The target was a response regulator receiver domain-containing protein from Thermodesulfobacteriota. Its binding site combined a strand running from Leu30 to Asp34, the loops at either end, and neighbouring helices, including one that carries Met88, Leu91 and Ile95.

Target sequence: MHRCQSDQYKRHFTSSLFSAYAKQPDAFDLVITDQTMPGLTGTQLAERILKIDPNQPIILCTGFSELVSEEKAKAMGIRILALKPINMHQLSLLIREALIA

The starting design was an 87-residue minibinder: SFSMEDYVLIARAVIHLFLRGVFDKVKVLILGGLAAVELSLEEEEGKKRMEARILESRLSEEEKEELLSEIRRAWEEEKEEAEAAAQ

Backbone model:
Amino acid sequence: MHRCQSDQYKRHFTSSLFSAYAKQPDAFDLVITDQTMPGLTGTQLAERILKIDPNQPIILCTGFSELVSEEKAKAMGIRILALKPINMHQLSLLIREALIA
Amino acid sequence: SFSMEDYVLIARAVIHLFLRGVFDKVKVLILGGLAAVELSLEEEEGKKRMEARILESRLSEEEKEELLSEIRRAWEEEKEEAEAAAQ
Repeated sequence: MHRCQSDQYKRHFTSSLFSAYAKQPDAFDLVITDQTMPGLTGTQLAERILKIDPNQPIILCTGFSELVSEEKAKAMGIRILALKPINMHQLSLLIREALIA
Repeated sequence: SFSMEDYVLIARAVIHLFLRGVFDKVKVLILGGLAAVELSLEEEEGKKRMEARILESRLSEEEKEELLSEIRRAWEEEKEEAEAAAQ
């Protein structure tokens, strides 16, 4: 009866980006996501990923006007919050930290 | 959303670490808005594997060509810097 509608709602919430992770859970050493994107935000994607694997290293990239607090990101299980703009050297340090920690 | 410049930046940072021996293999998933892009490096086939995964992505053909071109350039630049640092 209502199972058809429930299945459609589940497909409606699934983005192609989340599907890329969900097809191969635990296959990635690191996920790097932007915060502001069409559809699901980076924090929403991170929340769904961390429900599958709470230990998944995730770097969330956000701009100053998109501000996500470091405290909230850490409480969600996001490993690193990176503020844009970021140069290659800064990013390499954050990637190393996310992978080693 | 990440621009193509952002994808290139992330790829260069991963190459930088790989060529300096920080890790022997890595698989990174980039969720940038346009498409999910997988960067995959292993010691023996690192550059080829990264290029293959980009070709399999849902980026447009123009975006794939741009990213691959920049990655090849970044690879040579980081290789030279790593060799110079090692003496």

All structures and effects described here were computed, with predicted complexes judged at their interface, and none was measured. Each step was built on the best design so far and compared with it.

## Step 1: I10S + R12M

In the binder's first helix, Ile10 rested against target Ile32 and Leu91, and Arg12 against target Met88. Replacing both was predicted to be very damaging, and the binder could no longer be placed reliably. Serine probably left a hydrophobic space unfilled, although the two replacements could not be judged separately.

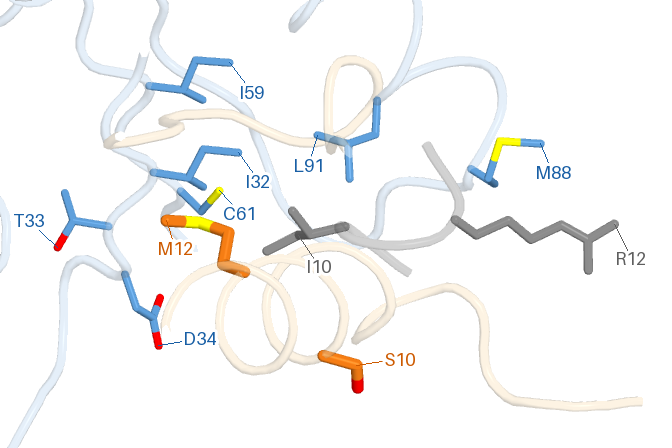
I10S + R12M laid onto the earlier pose near target Ile32, Met88 and Leu91, with old side chains gray, new ones orange and target residues blue. These views use one predicted model apiece and draw its polar contacts as dashes; only those that persist from model to model count as bonds in the text.

## Step 2: V28N

Val28, in the binder's first strand, lay against target Leu30 and Ile32. With asparagine there, predicted binding was much weaker. The binder shifted, Asn28 met target Phe28 instead, and contacts with target Asp29, Met88 and Arg96 were lost elsewhere. A polar amide likely suited this greasy patch poorly.

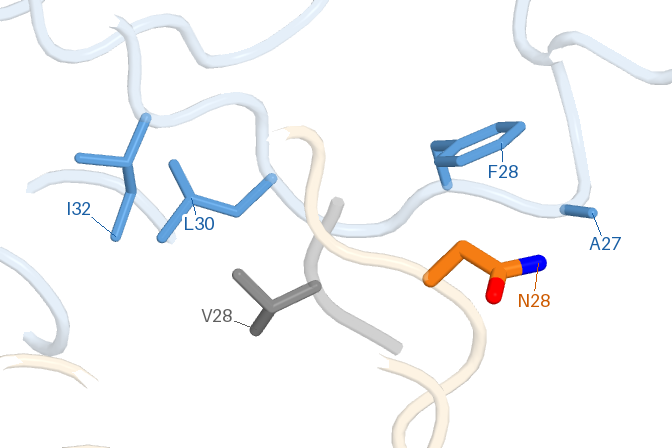
V28N with target Phe28, Leu30 and Ile32.

## Step 3: L9Y + E78K

Binder Leu9 contacted target Ile86, Asn87, Met88 and Leu91, while Glu78, in the third helix, only grazed Met88. The predicted effect of the pair was strongly negative, and no dependable pose emerged. Tyrosine may have been too bulky, but the charge reversal could also have contributed.

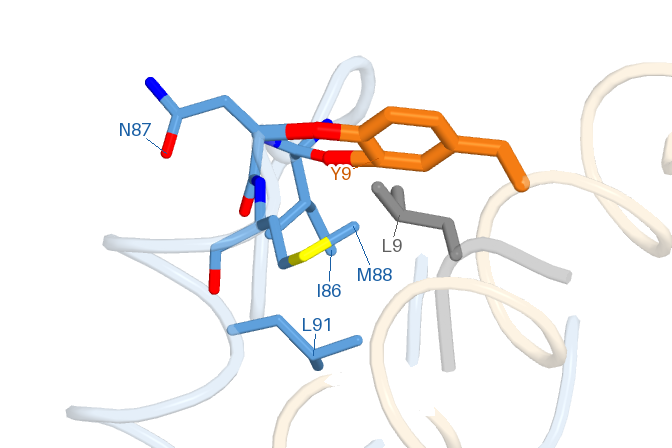
L9Y with target Ile86, Asn87, Met88 and Leu91.

## Step 4: L31V

Binder Leu31 touched target Leu17, Val31, Thr33 and Leu45, and its backbone hydrogen-bonded to Ile32, Thr33 and Asp34. Valine was predicted to be tolerated, though with no gain it was not kept. It traded target Val31 for Met37 and preserved the hydrogen bonds, while binder Leu29 lost target Tyr21. A smaller hydrophobic residue that favors strands apparently served about as well.

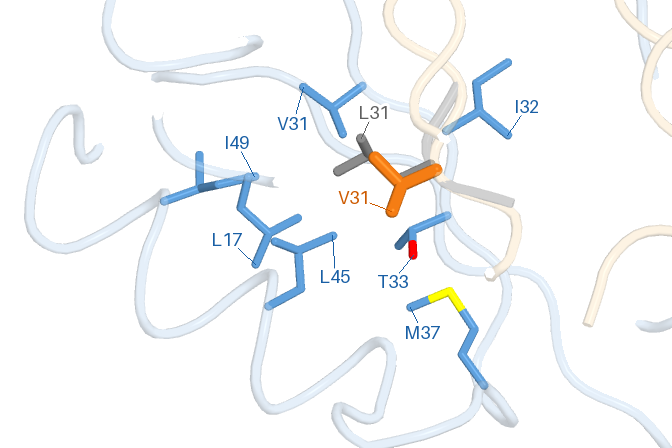
L31V with target Leu17, Val31, Thr33, Met37 and Leu45.

## Step 5: R12Y

This replacement changed only binder Arg12, which leaned on target Met88. It was predicted to be harmful. Tyr12 still reached Met88, but binder Leu9 lost target Ile86, Asn87 and Leu91. The rigid ring may have disturbed how the helix sat.

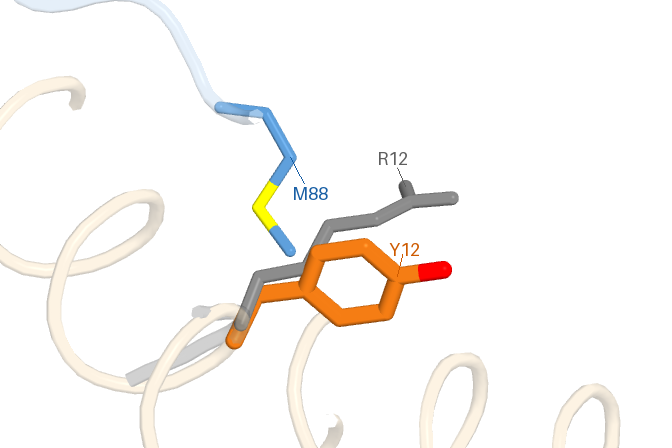
R12Y beside target Met88.

## Step 6: D24R

Asp24 sat in the binder loop before the first strand and had no consistent contact with the target. Arginine was predicted to be advantageous, and this variant became the best design so far. Arg24 made no lasting contact either, and binder Val26 lost target Asp29 and Leu99, so the contacts did not explain the gain. Removing a negative charge in the general vicinity of target Asp29 might have helped.

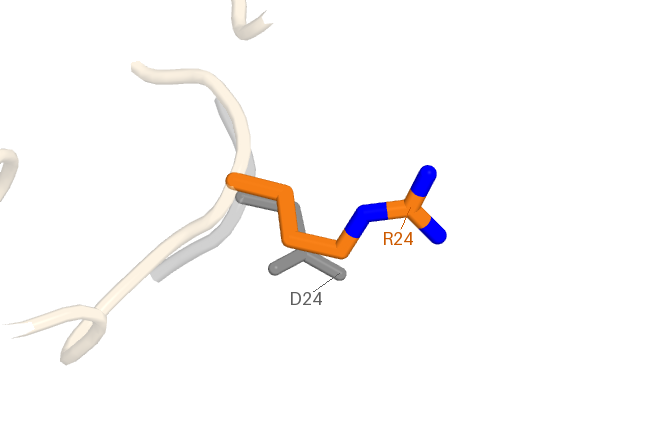
D24R, with no target residue close enough to be drawn.

## Step 7: I10L + A36F

Binder Ile10 touched target Ile32 and Leu91, and Ala36, in the second strand, brushed target Leu17 and Ala20. Together the replacements were predicted to be highly damaging, leaving the binder's position uncertain. Leucine's different branching, phenylalanine's bulk, or both could have spoiled the fit.

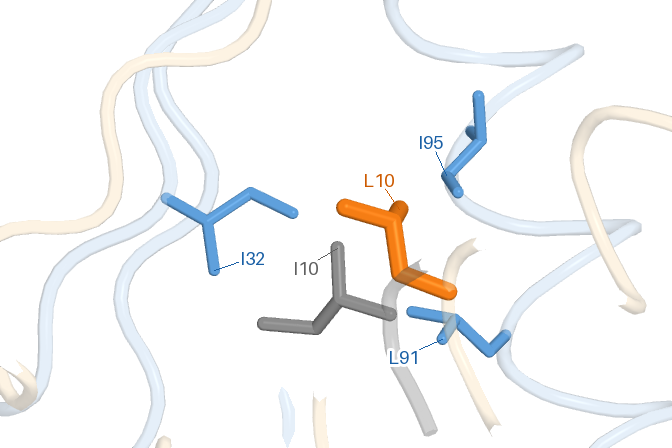
I10L with target Ile32, Leu91 and Ile95.

## Step 8: V14A

Val14, in the binder's first helix, made only marginal contact with target Ile95. Shortening it had a large negative predicted effect, with no reliable placement of the binder. So light a contact hardly explained this, and valine may instead have supported the binder's own core.

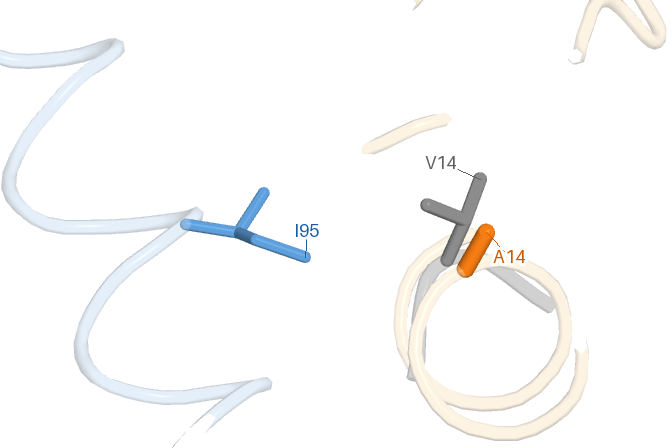
V14A beside target Ile95.

## Step 9: L19F + E45G

Neither binder Leu19, in the first helix, nor Glu45, in a loop, touched the target consistently. Predicted binding was stronger with both replaced, so they joined D24R in the best design so far. The new residues also stayed clear of the target. Binder Val26 regained target Asp29 and Leu99, while Leu9 lost target Ile86 and Asn87, and Ala13 lost target Met88. An indirect adjustment of the fold was plausible, but neither replacement could be credited alone.

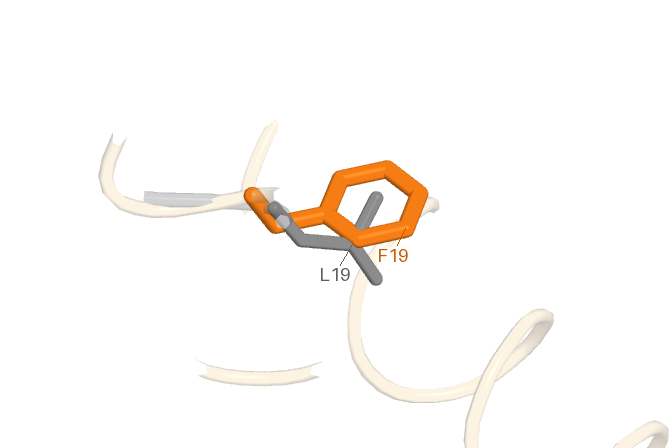
L19F, with no target residue near enough to be drawn.

## Step 10: A13D

Binder Ala13 faced target Leu91 from the first helix. Aspartate was predicted to be very harmful, and the complex had no trustworthy pose. It probably forced a larger, charged group into a tight hydrophobic contact.

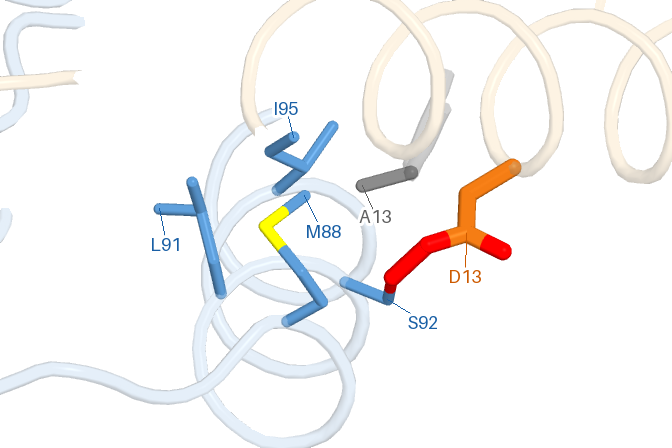
A13D with target Met88, Leu91, Ser92 and Ile95.

## Step 11: I10V

This replacement trimmed one carbon from binder Ile10, which lay against target Ile32 and Leu91. Predicted binding was far weaker, and the binder's placement became unreliable. Along with the serine and leucine variants, which carried other replacements too, this suggested a need for both the length and the shape of isoleucine.

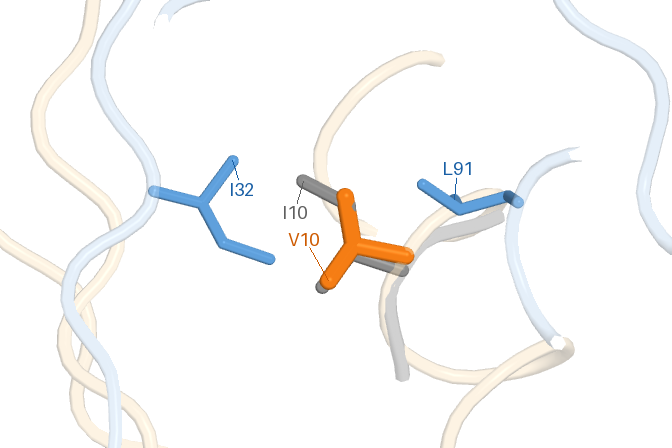
I10V with target Ile32 and Leu91.

## Step 12: L29W + I30F

Binder Leu29 touched target Tyr21 and Phe28 and paired its backbone with Leu30 and Ile32, while binder Ile30 just reached target Ile32. The predicted effect of the two aromatics was sharply negative. Trp29 added target Leu17 and Val31, and Phe30 settled against Ile32. However, despite some other new contacts, binder Ser1 and Leu31 lost hydrogen bonds to target Thr36 and Thr33, respectively, and binder Phe2 lost target Ile32. The added bulk may have strained the end of the strand pairing.

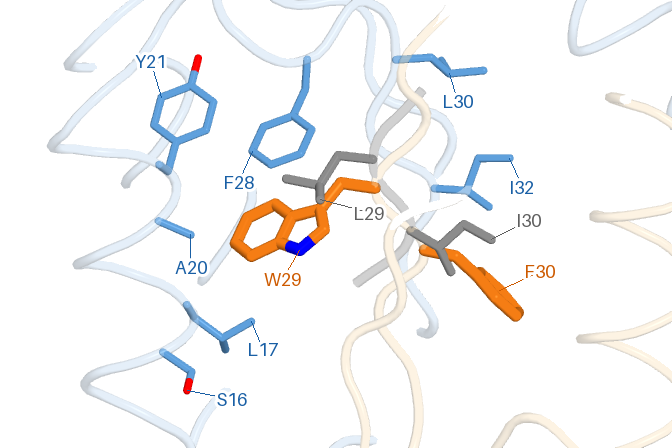
L29W + I30F with target Leu17, Tyr21, Phe28 and Ile32.

## Step 13: V14A + G32A

Binder Val14 grazed target Ile95, and Gly32, in the first strand, grazed target Leu17 and Met37. The combination was predicted to be severely damaging. Ala14 had no consistent target contact, Ala32 only brushed Met37, and binder Lys27 gained target Ala27. Since V14A had already done great harm alone, this revealed little about G32A.

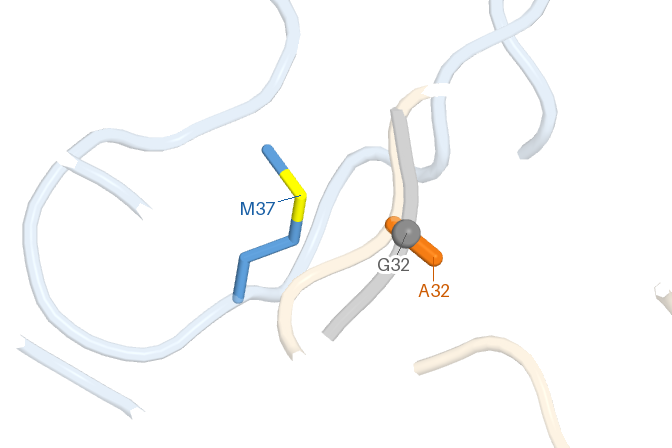
G32A beside target Met37.

## Step 14: L9N

By now, binder Leu9 rested on target Met88 and Leu91. Asparagine was predicted to be harmless but brought no improvement, so leucine stayed. Asn9 made only light contact with target Ile86, Asn87, Met88 and Leu91. This position probably lay at the rim of the interface, where a modest polar side chain could remain partly in water.

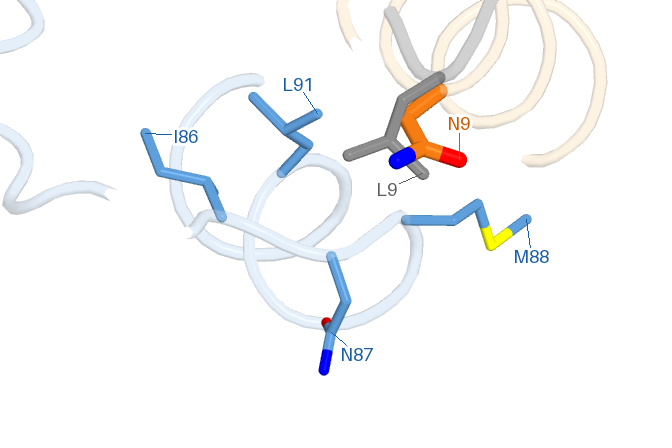
L9N with target Ile86, Asn87, Met88 and Leu91.

## Step 15: A13P

Proline replaced binder Ala13, next to target Leu91. Predicted binding weakened greatly, and no credible pose was found. Proline lacks the backbone NH that a helix needs and likely distorted this one. Taken with the aspartate result, this pointed to a small, nonpolar, helix-friendly residue here.

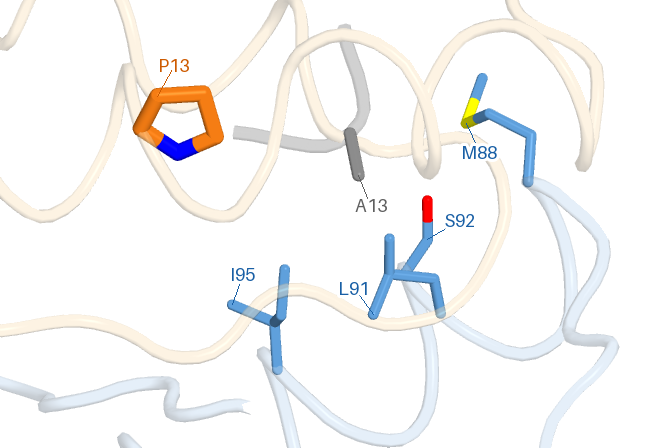
A13P laid onto the earlier pose, with target Met88, Leu91, Ser92 and Ile95.

## Step 16: F23Y + K27F

Binder Phe23, in a loop, touched target Leu99. Lys27, in the first strand, lay against target Phe28 and hydrogen-bonded through its backbone to Asp29 and Leu30. The pair was predicted to be extremely harmful, leaving the binding mode unresolved. A hydroxyl beside Leu99 or the loss of a positive charge near Asp29 could have been responsible.

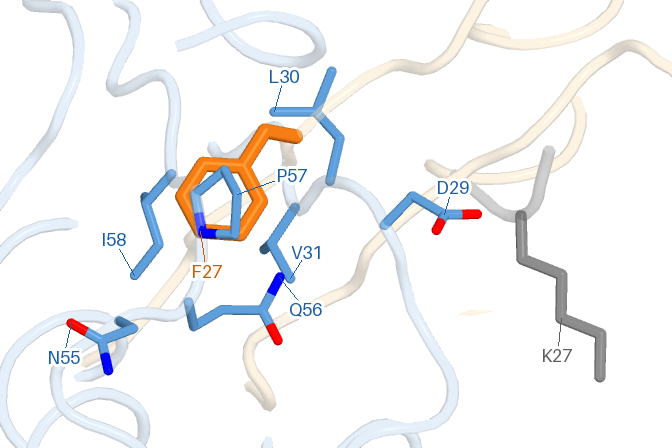
K27F laid onto the earlier pose, with target Asp29, Leu30 and Val31.

## Step 17: L31D + G32A

Binder Leu31 contacted target Leu17, Val31 and Thr33 and hydrogen-bonded to Ile32, Thr33 and Asp34, while Gly32 skimmed target Leu17 and Met37. The predicted effect was heavily negative. Asp31 no longer rested on Val31 or Thr33, both it and binder Phe2 lost hydrogen bonds to target Asp34, and Ala32 only brushed Met37. Unlike valine, aspartate put a charge in hydrophobic surroundings, a likely cause, though G32A may have shared the blame.

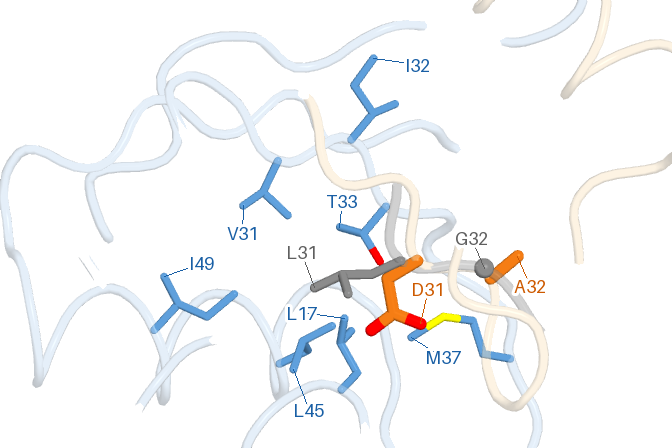
L31D + G32A with target Leu17, Val31, Thr33 and Met37.

## Step 18: L9F

Phenylalanine replaced binder Leu9, which touched target Met88 and Leu91. Predicted binding was weaker. The ring made only glancing contact with target Ile86, Met88 and Leu91. The binder gained target Ala20 and Ala27, but its Ser1 lost the hydrogen bond to target Thr36 and its Val26 lost target Leu99. Given the asparagine and tyrosine variants, size seemed to matter more here than hydrophobicity.

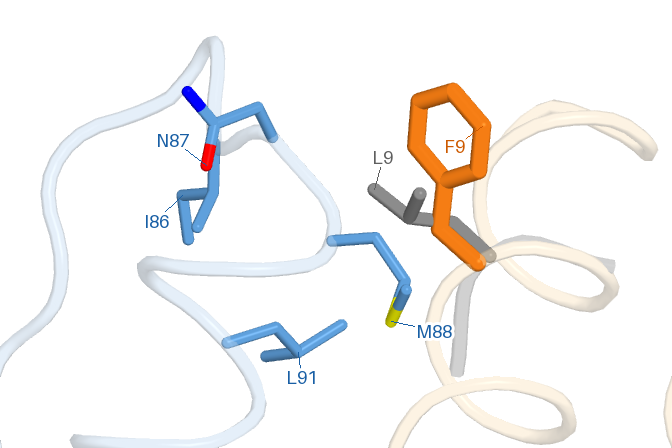
L9F with target Ile86, Asn87, Met88 and Leu91.

## Step 19: E38D + R58E

Binder Glu38, in the second strand, lay against target Phe28, and Arg58, in a loop, just reached target Ser16. The two replacements were predicted to be damaging. Asp38 kept Phe28, Glu58 formed a hydrogen bond to Ser16, and the binder gained target Ala27 and Asn87, while its Val26 lost target Asp29. These contacts gave no clear reason for the decline.

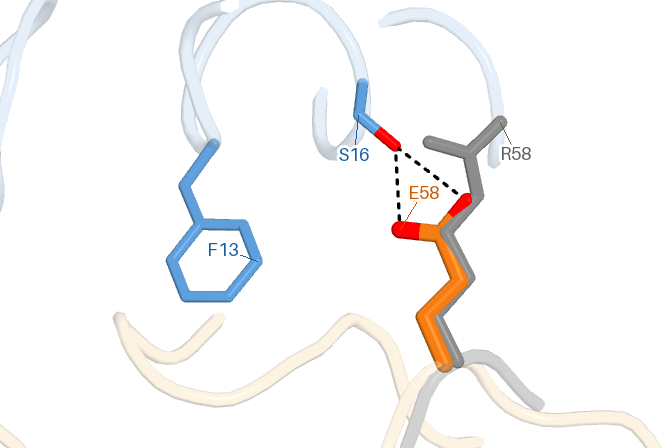
R58E with target Phe13 and Ser16.

## The best design and what the target wants

The best design overall came from step 9 and carried L19F + D24R + E45G: SFSMEDYVLIARAVIHLFFRGVFRKVKVLILGGLAAVELSLEEEGGKKRMEARILESRLSEEEKEELLSEIRRAWEEEKEEAEAAAQ

Its predicted binding was much stronger than that of the start, and its interface was modelled with confidence, although none of the replaced residues touched the target consistently.

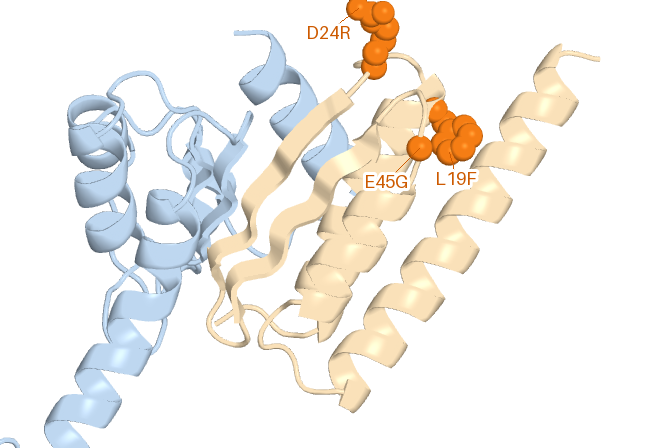
The final complex, with the target pale blue, the binder pale orange and side chains that differ from the start as orange spheres.

The predictions favored a binder strand, Lys27 to Leu31, paired backbone to backbone with target Asp29 to Asp34, with binder Ser1 and Phe2 adding hydrogen bonds at target Asp34 and Thr36. Along that strand they favored hydrophobic side chains of moderate size: valine at 28, leucine or valine at 31, and the original Leu29 and Ile30 over a pair of aromatics.

In the binder's first helix, they favored isoleucine at 10 against target Ile32 and Leu91, alanine at 13 and valine at 14. Position 9 accepted leucine or asparagine, and arginine did better than tyrosine at 12. Binder His16, Leu17, Val22, Phe23 and Val26 covered the rest of the target helix from Met88 to Leu99, but were never varied alone. Outside the contact surface, the predictions favored Arg24, and Phe19 together with Gly45.

They argued against polar or charged groups at binder positions 13, 28 and probably 31, proline at 13, trimming Ile10 or Val14, and aromatic rings at 9 or 12.